Q: The target is N-acetylglucosaminylphosphatidylinositol deacetylase from Cryptosporidium, at a site made of helices and loops.

Its sequence is: MRLLDQYTSFCLIIAHPDDETLFFGPLINHFSNQSNISLYLLCLSNGNYYNKGYIRENELLNACRIIGIQQANIYILNNENLQDNPYIYWPSDVIIKEVYSFINKHHIECIITFDCYGISYHLNHISIYNAIKIIKEDKSLLESSNLKIILTLNTCNVFIKYLGIYSLFWLLIKRR

The starting antibody Fv is: VH: QVQLQESGAEVMKPGASVKISCKATGYNVADYFMEWMKQRPGGGLEYIGEIYAKYGSIYYNEKFKGKATFTADTSSNTAYMQLSSLTSEDSAVYYCARRKKPRFYWGQGTTLTVSS VL: DIELTQSPATLSVTPGDSVSLSCRASQSVRDNLHWYQQKSHEPPRLLIKYASTLQSGIPSRFSGSGSGTDFTLSINSVETEDFGMYFCGQTFSPTFTFGGGTKLEIK

Computed backbone of the complex, before any changes:
């Protein structure tokens, strides 16, 4: 908790509708109790693998309203190169382009997303981690943004209910 | 050692298009943001937009969408800005700059004159 | 777009005077406000970054203050080399914007 006290703008990056409640629910609930925090949700696909994307978009909006993410802070993309498919990797350059544009537009200080195992080794989740790792290592991208810290969900600890909320995350980067 | 060499001054007629070049030496143009700026005589700077060629990331100031188009050629280490449908309002000095925000490393400027 | 309004437009002073230049943003830019000096026929030169941080190589007589929407550049004991144009610029939004400038001239 004290690590994040100095930051006011956060972005949760997920691959598909439902990822936010299945894997990030405790985190979202924590931030909904802090009035000084802007929490954004960037969902890189509408979850259209079974041709149900429009339903899943509405379900995401409703779930976020209940847990306290403002609808104005929820963004769901429908990029032809980032389509929901558990059997493919997403191109890193496309993810980097979308994420960088978003974090710059909304002055994001902290990114929260998946680790290198992507929860159940879901290739779309792993693709997000790979792209965020590239951003972490690109000095020009980092210097061009307000990004200060990157947290990744610890896949090994995500289902252990006896740990505190921040024991679920790996610190990927902290910048002054 | 880092240098940006812009193309020379241009005199154009209304309705034409022009392509301003910005050749980088001392670094790889793909590895840094390239900014484009406009400055009218006696006026302040206007930000046109930027390109990060490494990932194909391009941003245009809304005022210049449809007016300006950015490209880069990594084999010649040169960035380009094309201005279309020229009017007298486009007469200005145009700068390219390598960004190390908030500092900029500027080219020498390209003077564009559009006259009927 | 975030509009930056500088005042005064012109400031006539004698070397040795201390001066303050104002920049007001139309909406908050947090600390993402920077001060630049531009001399005739030259590109701008960064003086103060992030409202109050002095850029390397800039004399300590320059200082910056403010946050959010109201910012000040101060020059303590103006020297003859300080005359020229001063611009504020913001990099908070993806569309960078600059103020119209304050001309610092000899009285």
């Amino acid at each position: 908790m004290r690590l994040l006290d100095q930051y006011t703008s956060f972005c949760l990056i997920i691959a598909h509708p439902d990822d936010e409640t299945l894997f990030f629910g405790p985190l979202i609930n924590h931030f909904s109790n802090q009035s000084n925090i802007s929490l954004y949700l960037l969902c890189l696909s509408n979850g259209n693998y079974y041709n149900k994307g429009y339903i899943r978009e509405n379900e995401l909006l409703n779930a976020c309203r209940i847990i306290g993410i403002q609808q104005a802070n929820i963004y769901i993309l429908n990029n032809e190169n980032l389509q929901d498919n558990p059997y493919i990797y997403w191109p890193s350059d496309v993810i980097i382009k979308e994420v960088y544009s978003f974090i710059n537009k909304h002055h994001i200080e902290c990114i929260i997303t998946f680790d290198c195992y992507g929860i159940s080794y879901h290739l779309n989740h792993i693709s997000i981690y790979n792209a965020i790792k590239i951003i972490k290592e690109d000095k020009s991208l980092l210097e061009s943004s307000n990004l200060k810290i990157i947290l990744t969900l610890n896949t090994c600890n995500v289902f252990i209910k006896y740990l505190g909320i921040y024991s679920l995350f790996w610190l990927l980067i902290k910048r002054r | 050692q880092v240098q940006l060499q812009e193309s020379g001054a241009e005199v154009m007629k209304p309705g034409a298009s022009v392509k301003i070049s910005c050749k980088a030496t001392g670094y790889n143009v793909a590895d840094y943001f390239m900014e484009w700026m406009k400055q009218r005589p006696g006026g302040g700077l206007e930000y046109i937009g930027e390109i990060y060629a490494k990932y194909g990331s391009i941003y245009y100031n809304e005022k210049f969408k449809g007016k300006a188009t950015f490209t880069a050629d990594t084999s010649s280490n040169t960035a380009y800005m094309q201005l279309s449908s020229l009017t007298s309002e486009d007469s200005a000095v145009y700068y390219c700059a390598r960004r190390k925000k908030p500092r900029f490393y500027w080219g020498q400027g390209t003077t564009l004159t559009v006259s009927s | 777009d975030i509009e930056l309004t500088q005042s005064p437009a012109t400031l006539s002073v004698t070397p040795g005077d201390s001066v303050s230049l104002s920049c007001r943003a139309s909406q908050s830019v947090r600390d993402n406000l920077h001060w630049y000096q531009q001399k005739s026929h030259e590109p701008p030169r960064l003086l103060i970054k992030y409202a109050s941080t002095l850029q390397s190589g800039i004399p300590s007589r320059f200082s910056g203050s403010g946050s959010g929407t109201d910012f000040t550049l101060s020059i303590n004991s103006v020297e003859t080399e300080d005359f020229g144009m001063y611009f504020c610029g913001q990099t908070f939004s993806p569309t960078f914007t600059f103020g119209g400038g304050t001309k610092l001239e000899i009285k």

How do they meet?

A: Every structure and binding outcome here is computed, with nothing measured. Numbering is sequential along each chain; H: and L: mark the binder's heavy and light chains, and target residues have no prefix. The heavy chain covers Tyr100, Leu141 and Ser144 and bonds to Asp138, while CDR-L3 meets Asn104, Lys105 and His107.

Q: Would ordering H:F33Y/H:G56E give me a better binder?

A: No, a worse one is predicted. H:Phe33 rests on Tyr100, Leu141 and Ser144, and the H:Gly56 backbone hydrogen-bonds to Lys97. The added hydroxyl or carboxylate may fit poorly, but the variant has no reliable pose.

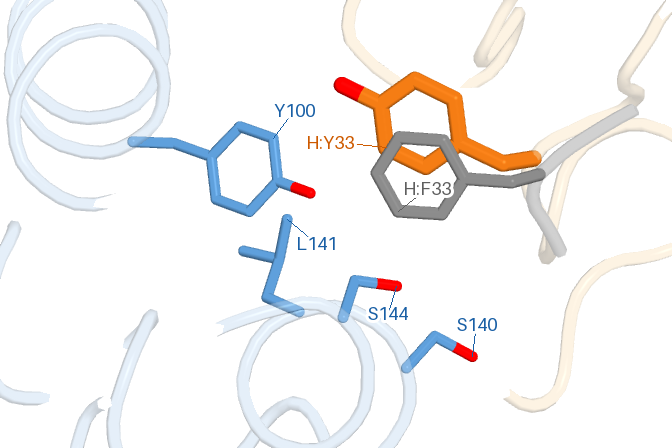
H:F33Y is overlaid on the earlier pose near Tyr100, Leu141 and Ser144, with the old side chain gray, the new orange and target residues blue. The close-ups each come from a single predicted structure, whose polar contacts are dashed; the discussion ignores those that don't recur across predictions.

Q: Tell me whether H:E50I/H:K54R affects binding.

A: It seems to: predicted binding weakens. In CDR-H2, H:Glu50 grazes Tyr100 and H:Lys54 forms a salt bridge with Asp138. Arginine keeps a charge and isoleucine removes one, but their contacts are uncertain.

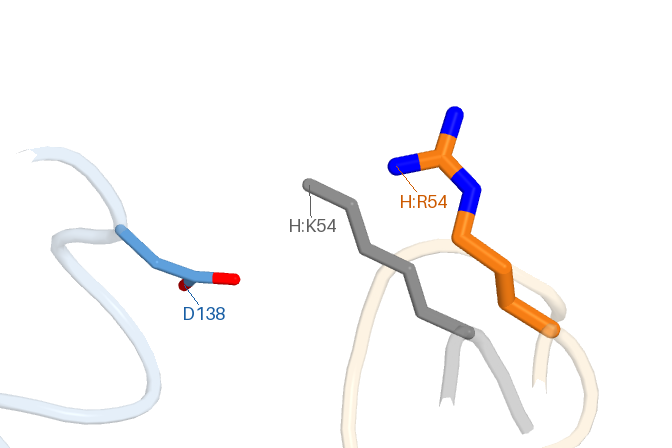
H:K54R is overlaid on the earlier pose beside Asp138.

Q: Would you expect H:Y52F/L:P94Y to help engagement?

A: No, it should hinder it. H:Tyr52 hydrogen-bonds to Asp138, and L:Pro94 lies against Asn104 and Lys105. No dependable pose emerges; losing the hydroxyl or enlarging the CDR-L3 residue could be responsible.

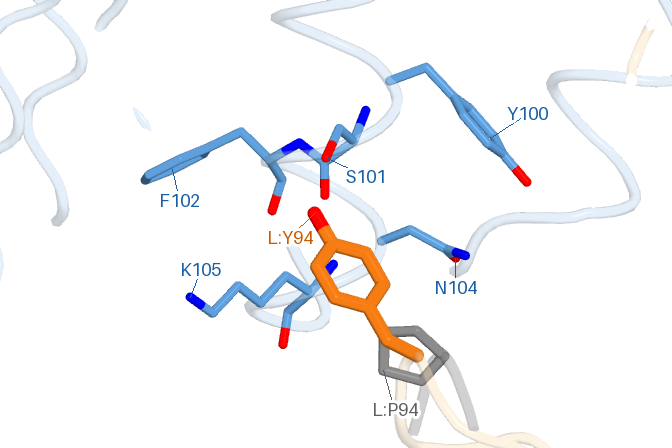
L:P94Y is overlaid on the earlier pose near Tyr100, Asn104 and Lys105.

Q: Pick the word for H:R99T/L:N32V binding: stronger or weaker?

A: Weaker, as modelled. H:Arg99 in CDR-H3 hydrogen-bonds to Tyr100 and touches Ser144, while L:Asn32 only brushes Asn146. Threonine may lack the reach, though the variant's placement is unresolved.

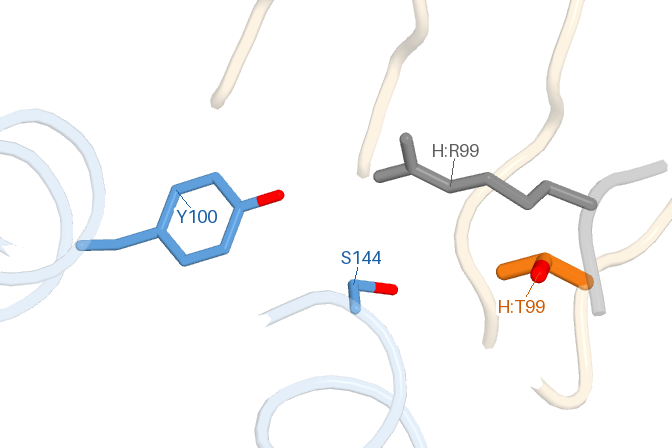
H:R99T is shown with Tyr100 and Ser144.

Q: Is L:R30K/L:F92Y an improvement over the template, our best design so far?

A: Yes, a predicted improvement, and it becomes the template. L:Arg30 has no lasting contact, whereas L:Lys30 hydrogen-bonds to Thr8 and pairs with Glu109. L:Tyr92 keeps phenylalanine's packing and backbone hydrogen bond with His107 and extends both to Asn146. L:Tyr50 also settles against Arg176. The wider footprint plausibly explains the gain.

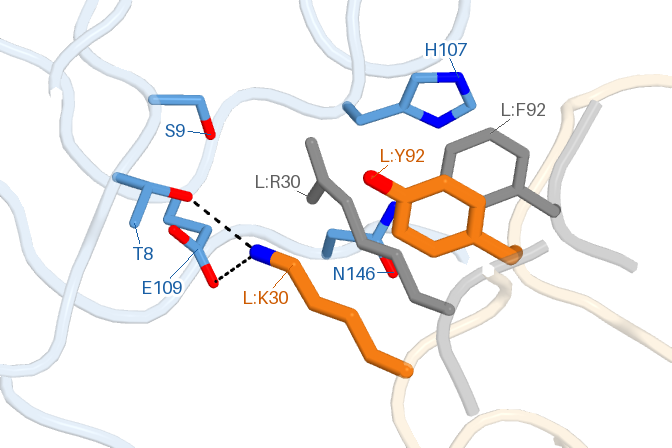
L:R30K/L:F92Y is shown with Thr8, His107, Glu109 and Asn146.

Q: Characterise the outcome of H:Y52N/L:Y92L.

A: Greatly impaired binding is predicted. This step removes one aromatic ring from Asp138, Ser140 and Leu141, and another from His107 and Asn146. The smaller replacements probably cover less surface, but cannot be placed confidently.

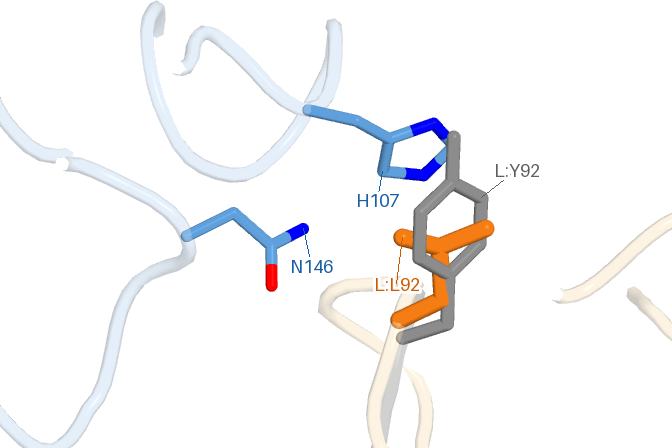
L:Y92L is shown with His107 and Asn146.

Q: Would H:Y32S/L:S93V give me a better binder?

A: No, a worse one is expected. H:Tyr32 only skims Ser140, as L:Ser93 does His107. With no trustworthy new pose, these faint contacts leave the loss unexplained.

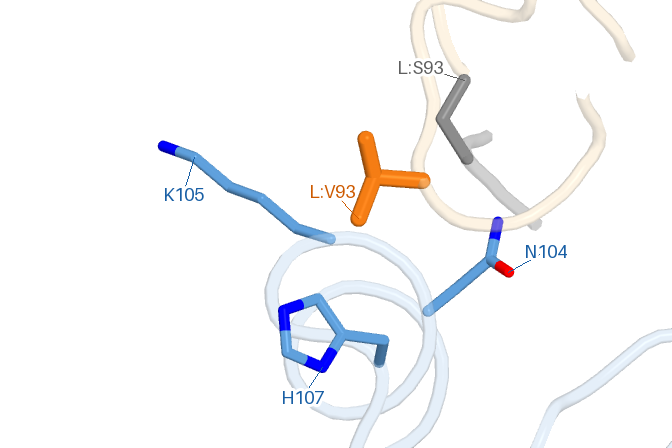
L:S93V is shown with Asn104, Lys105 and His107.

Q: Does H:F33Y/L:Y92F affect binding?

A: It seems to: computed binding weakens sharply, and the pose becomes uncertain. The ring against Tyr100 and Leu141 gains a hydroxyl, which may be costly to bury. L:Tyr92 reverts to phenylalanine, which lacks the Asn146 contact in the starting design.

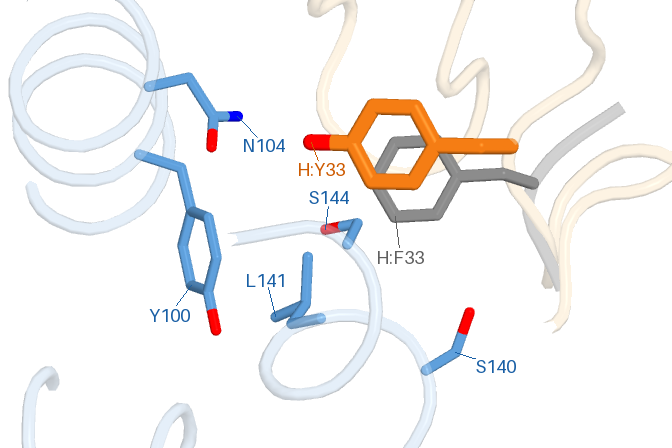
H:F33Y is shown with Tyr100, Ser140, Leu141 and Ser144.

Q: Would you expect H:R99K/L:P94Q to help?

A: Yes, it should help, and both replacements enter the template. H:Lys99 stays against Ser144 without arginine's hydrogen bonds to it and Tyr100. L:Gln94 keeps proline's contact with Asn104 but not Lys105. Hydrogen bonds from H:Gly56 to Lys97 and H:Lys101 to Glu143 also disappear, so the contacts do not explain the gain.

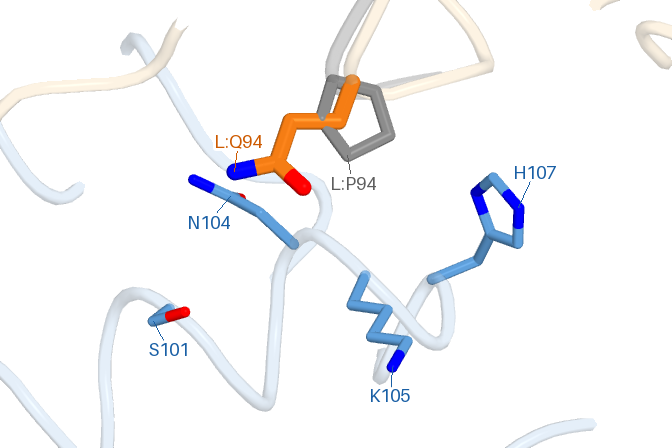
L:P94Q is shown with Ser101, Asn104, Lys105 and His107.

Q: Stronger or weaker with H:Y52W/L:S93L?

A: Much weaker, by prediction, with no settled pose. Tryptophan is bulkier than H:Tyr52 and has no hydroxyl to offer Asp138. Leucine adds bulk where L:Ser93 grazes His107. Either might disturb the fit.

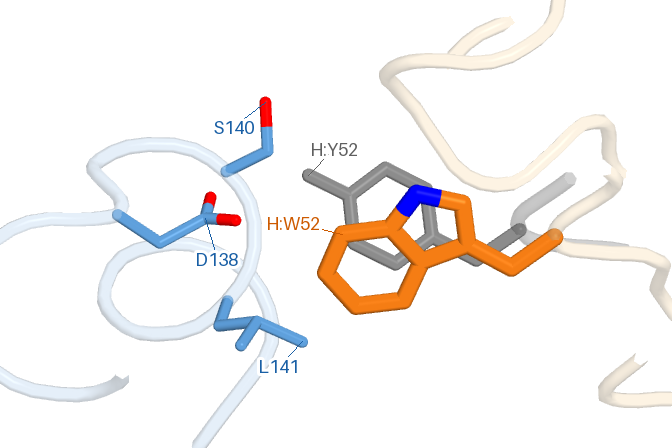
H:Y52W is overlaid on the earlier pose near Asp138, Ser140 and Leu141.

Q: Is H:Y32V/H:K99H an improvement over the template?

A: No, it is a predicted step backward. H:Val32 brushes Ser140 as tyrosine does, but H:His99 hardly reaches Ser144, perhaps because it is shorter than lysine. H:Tyr52 also loses its packing against Ser140. New hydrogen bonds from H:Gly56 to Lys97 and H:Lys101 to Asn146 apparently fail to compensate.

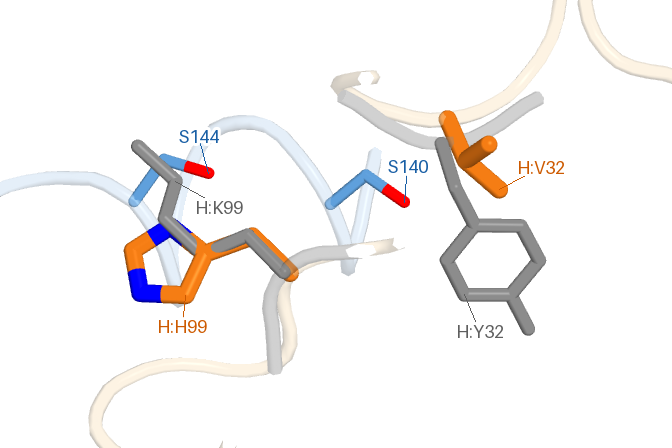
H:Y32V/H:K99H is shown with Ser140 and Ser144.

Q: Characterise the outcome of H:K99R/L:K30R.

A: Modelled binding is impaired. H:Arg99 still meets Ser144, but H:Lys101 stops packing there. L:Arg30 keeps the Glu109 salt bridge and loses the Thr8 hydrogen bond. Both charges are preserved, which suggests that side-chain shape matters.

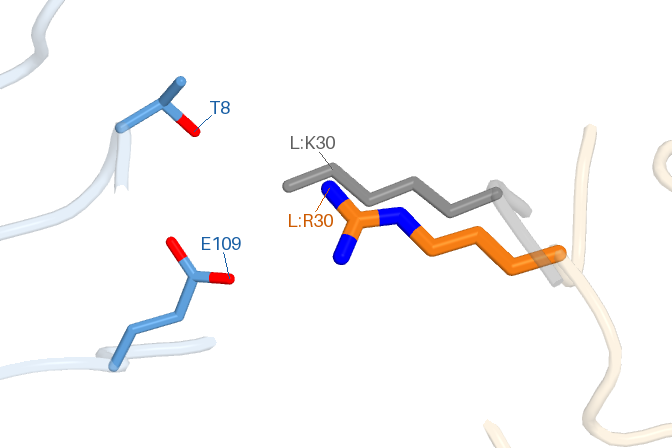
L:K30R is shown with Thr8 and Glu109.

Q: Would ordering H:K99W/H:K101Y give me a better binder?

A: No, a far worse one is predicted. Both lysines lie against Ser144, and H:Lys101 bonds to the Ser145 backbone. Large neutral rings may suit this polar helix end poorly, though their placement is unclear.

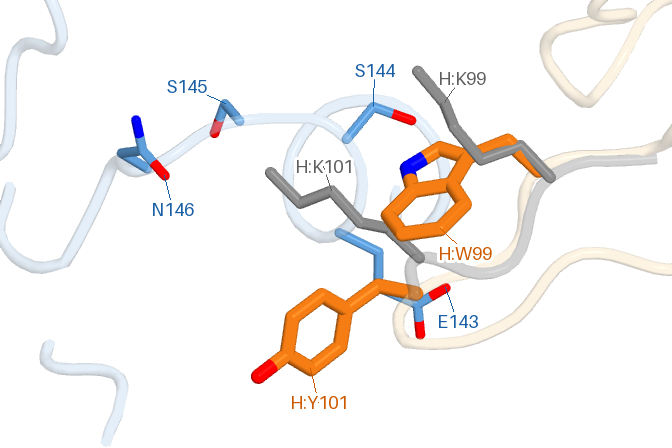
H:K99W/H:K101Y is overlaid on the earlier pose near Glu143, Ser144, Ser145 and Asn146.

Q: Tell me whether H:Y55M/H:G56A affects binding.

A: It seems to: predicted binding improves, and the template takes both. H:Tyr55 touches Asp93, Ile96 and Leu141 and hydrogen-bonds to Asp138; H:Met55 keeps only Leu141. H:Ala56, like glycine, just grazes Lys97. Flexible, nonpolar methionine may suit the leucine, or alanine may steady the loop, but contacts alone do not explain the gain.

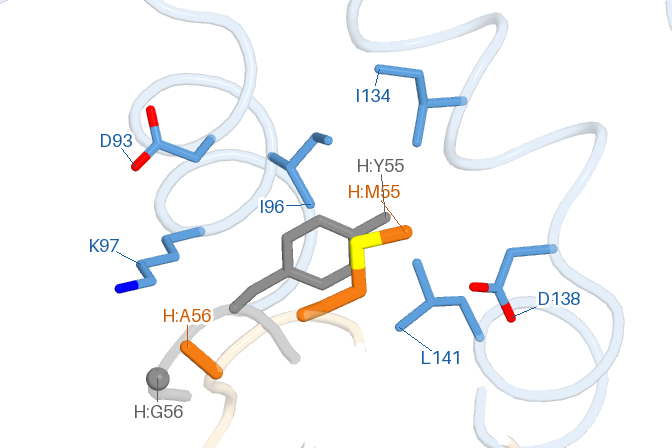
H:Y55M/H:G56A is shown with Asp93, Ile96, Lys97, Asp138 and Leu141.

Q: Would you expect H:F33Y/L:K30L to help engagement?

A: No, it should hinder it greatly. H:Tyr33 retains Ser140, Leu141 and Ser144 but loses phenylalanine's contact with Tyr100. Nonpolar L:Leu30 cannot make lysine's hydrogen bond to Thr8 and finds no steady partner. These losses seem to outweigh new packing between H:Lys101 and Glu143.

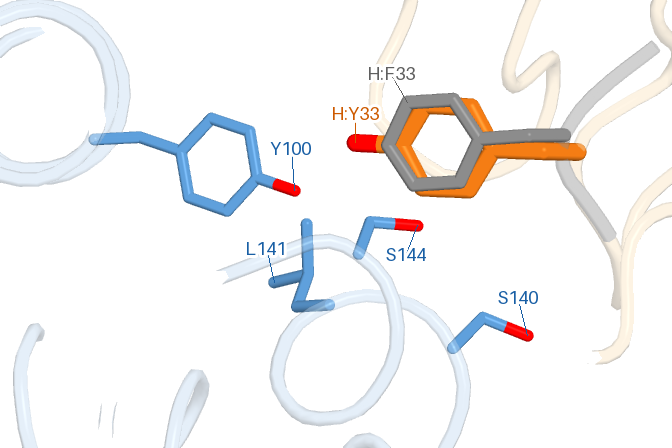
H:F33Y is shown with Tyr100, Ser140, Leu141 and Ser144.

Q: Stronger or weaker with H:Y52S/H:K99G?

A: Far weaker, as computed. Serine removes the ring that spans Asp138, Ser140 and Leu141, and glycine removes a side chain that now hydrogen-bonds to Ser144. Both could leave gaps, although no reliable pose confirms this.

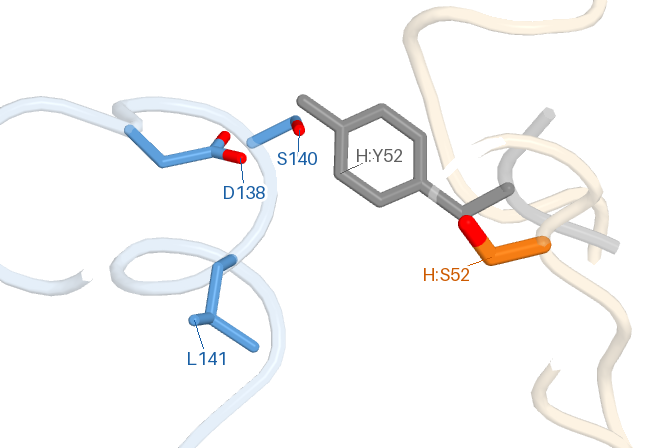
H:Y52S is shown with Asp138, Ser140 and Leu141.

Q: Is H:Y32V/H:Y52R an improvement over the template?

A: No, it is a predicted setback. H:Val32 still only skims Ser140. H:Arg52 trades tyrosine's packing and hydrogen bond for a salt bridge to Asp138, while H:Lys54 loses its own, suggesting competition. Contacts appear at Tyr100 and Lys97, but the H:Lys99 bond to Ser144 and the L:Tyr50 packing against Arg176 vanish.

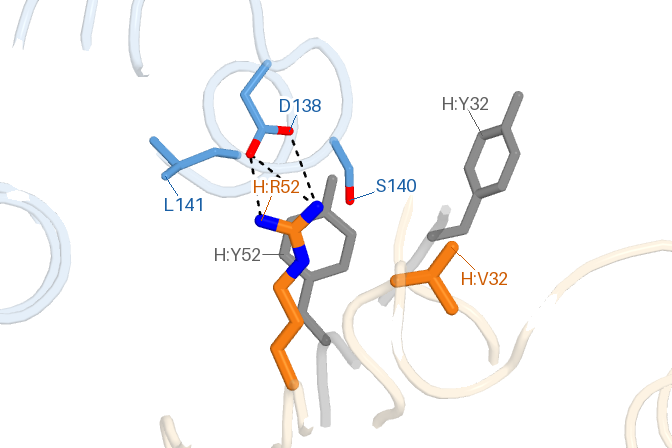
H:Y32V/H:Y52R is shown with Asp138, Ser140 and Leu141.

Q: Which design comes out best?

A: The one carrying H:Y55M/H:G56A/H:R99K/L:R30K/L:F92Y/L:P94Q. It is predicted to bind far better than the start, with moderate confidence in its interface.

Its sequence is: VH: QVQLQESGAEVMKPGASVKISCKATGYNVADYFMEWMKQRPGGGLEYIGEIYAKMASIYYNEKFKGKATFTADTSSNTAYMQLSSLTSEDSAVYYCARKKKPRFYWGQGTTLTVSS VL: DIELTQSPATLSVTPGDSVSLSCRASQSVKDNLHWYQQKSHEPPRLLIKYASTLQSGIPSRFSGSGSGTDFTLSINSVETEDFGMYFCGQTYSQTFTFGGGTKLEIK

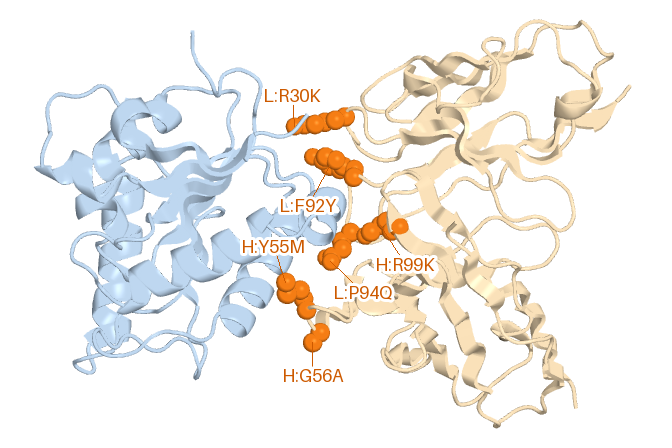
The whole final complex shows the target in pale blue, the binder in pale orange and side chains changed from the start as orange spheres.

Q: What does this target want from a binder?

A: The predictions favor H:Phe33, H:Tyr52 and H:Met55 as a largely nonpolar cover around Leu141, with small H:Ala56 alongside. Asp138 takes a hydrogen bond from H:Tyr52 and a salt bridge from H:Lys54, while the H:Asp31 backbone holds Ser140. Long, flexible H:Lys99 and H:Lys101 suit Ser144. The light chain supplies polar and aromatic partners: L:Lys30 for Thr8, L:Tyr50 for Arg176, L:Tyr92 for His107 and L:Gln94 for Asn104.

Because replacements come in pairs, individual preferences remain inferences. Still, the predictions favor leaving H:Tyr52 alone, avoiding tyrosine in place of H:Phe33, avoiding rings or short side chains at H:Lys99, and keeping L:Lys30 over arginine or leucine.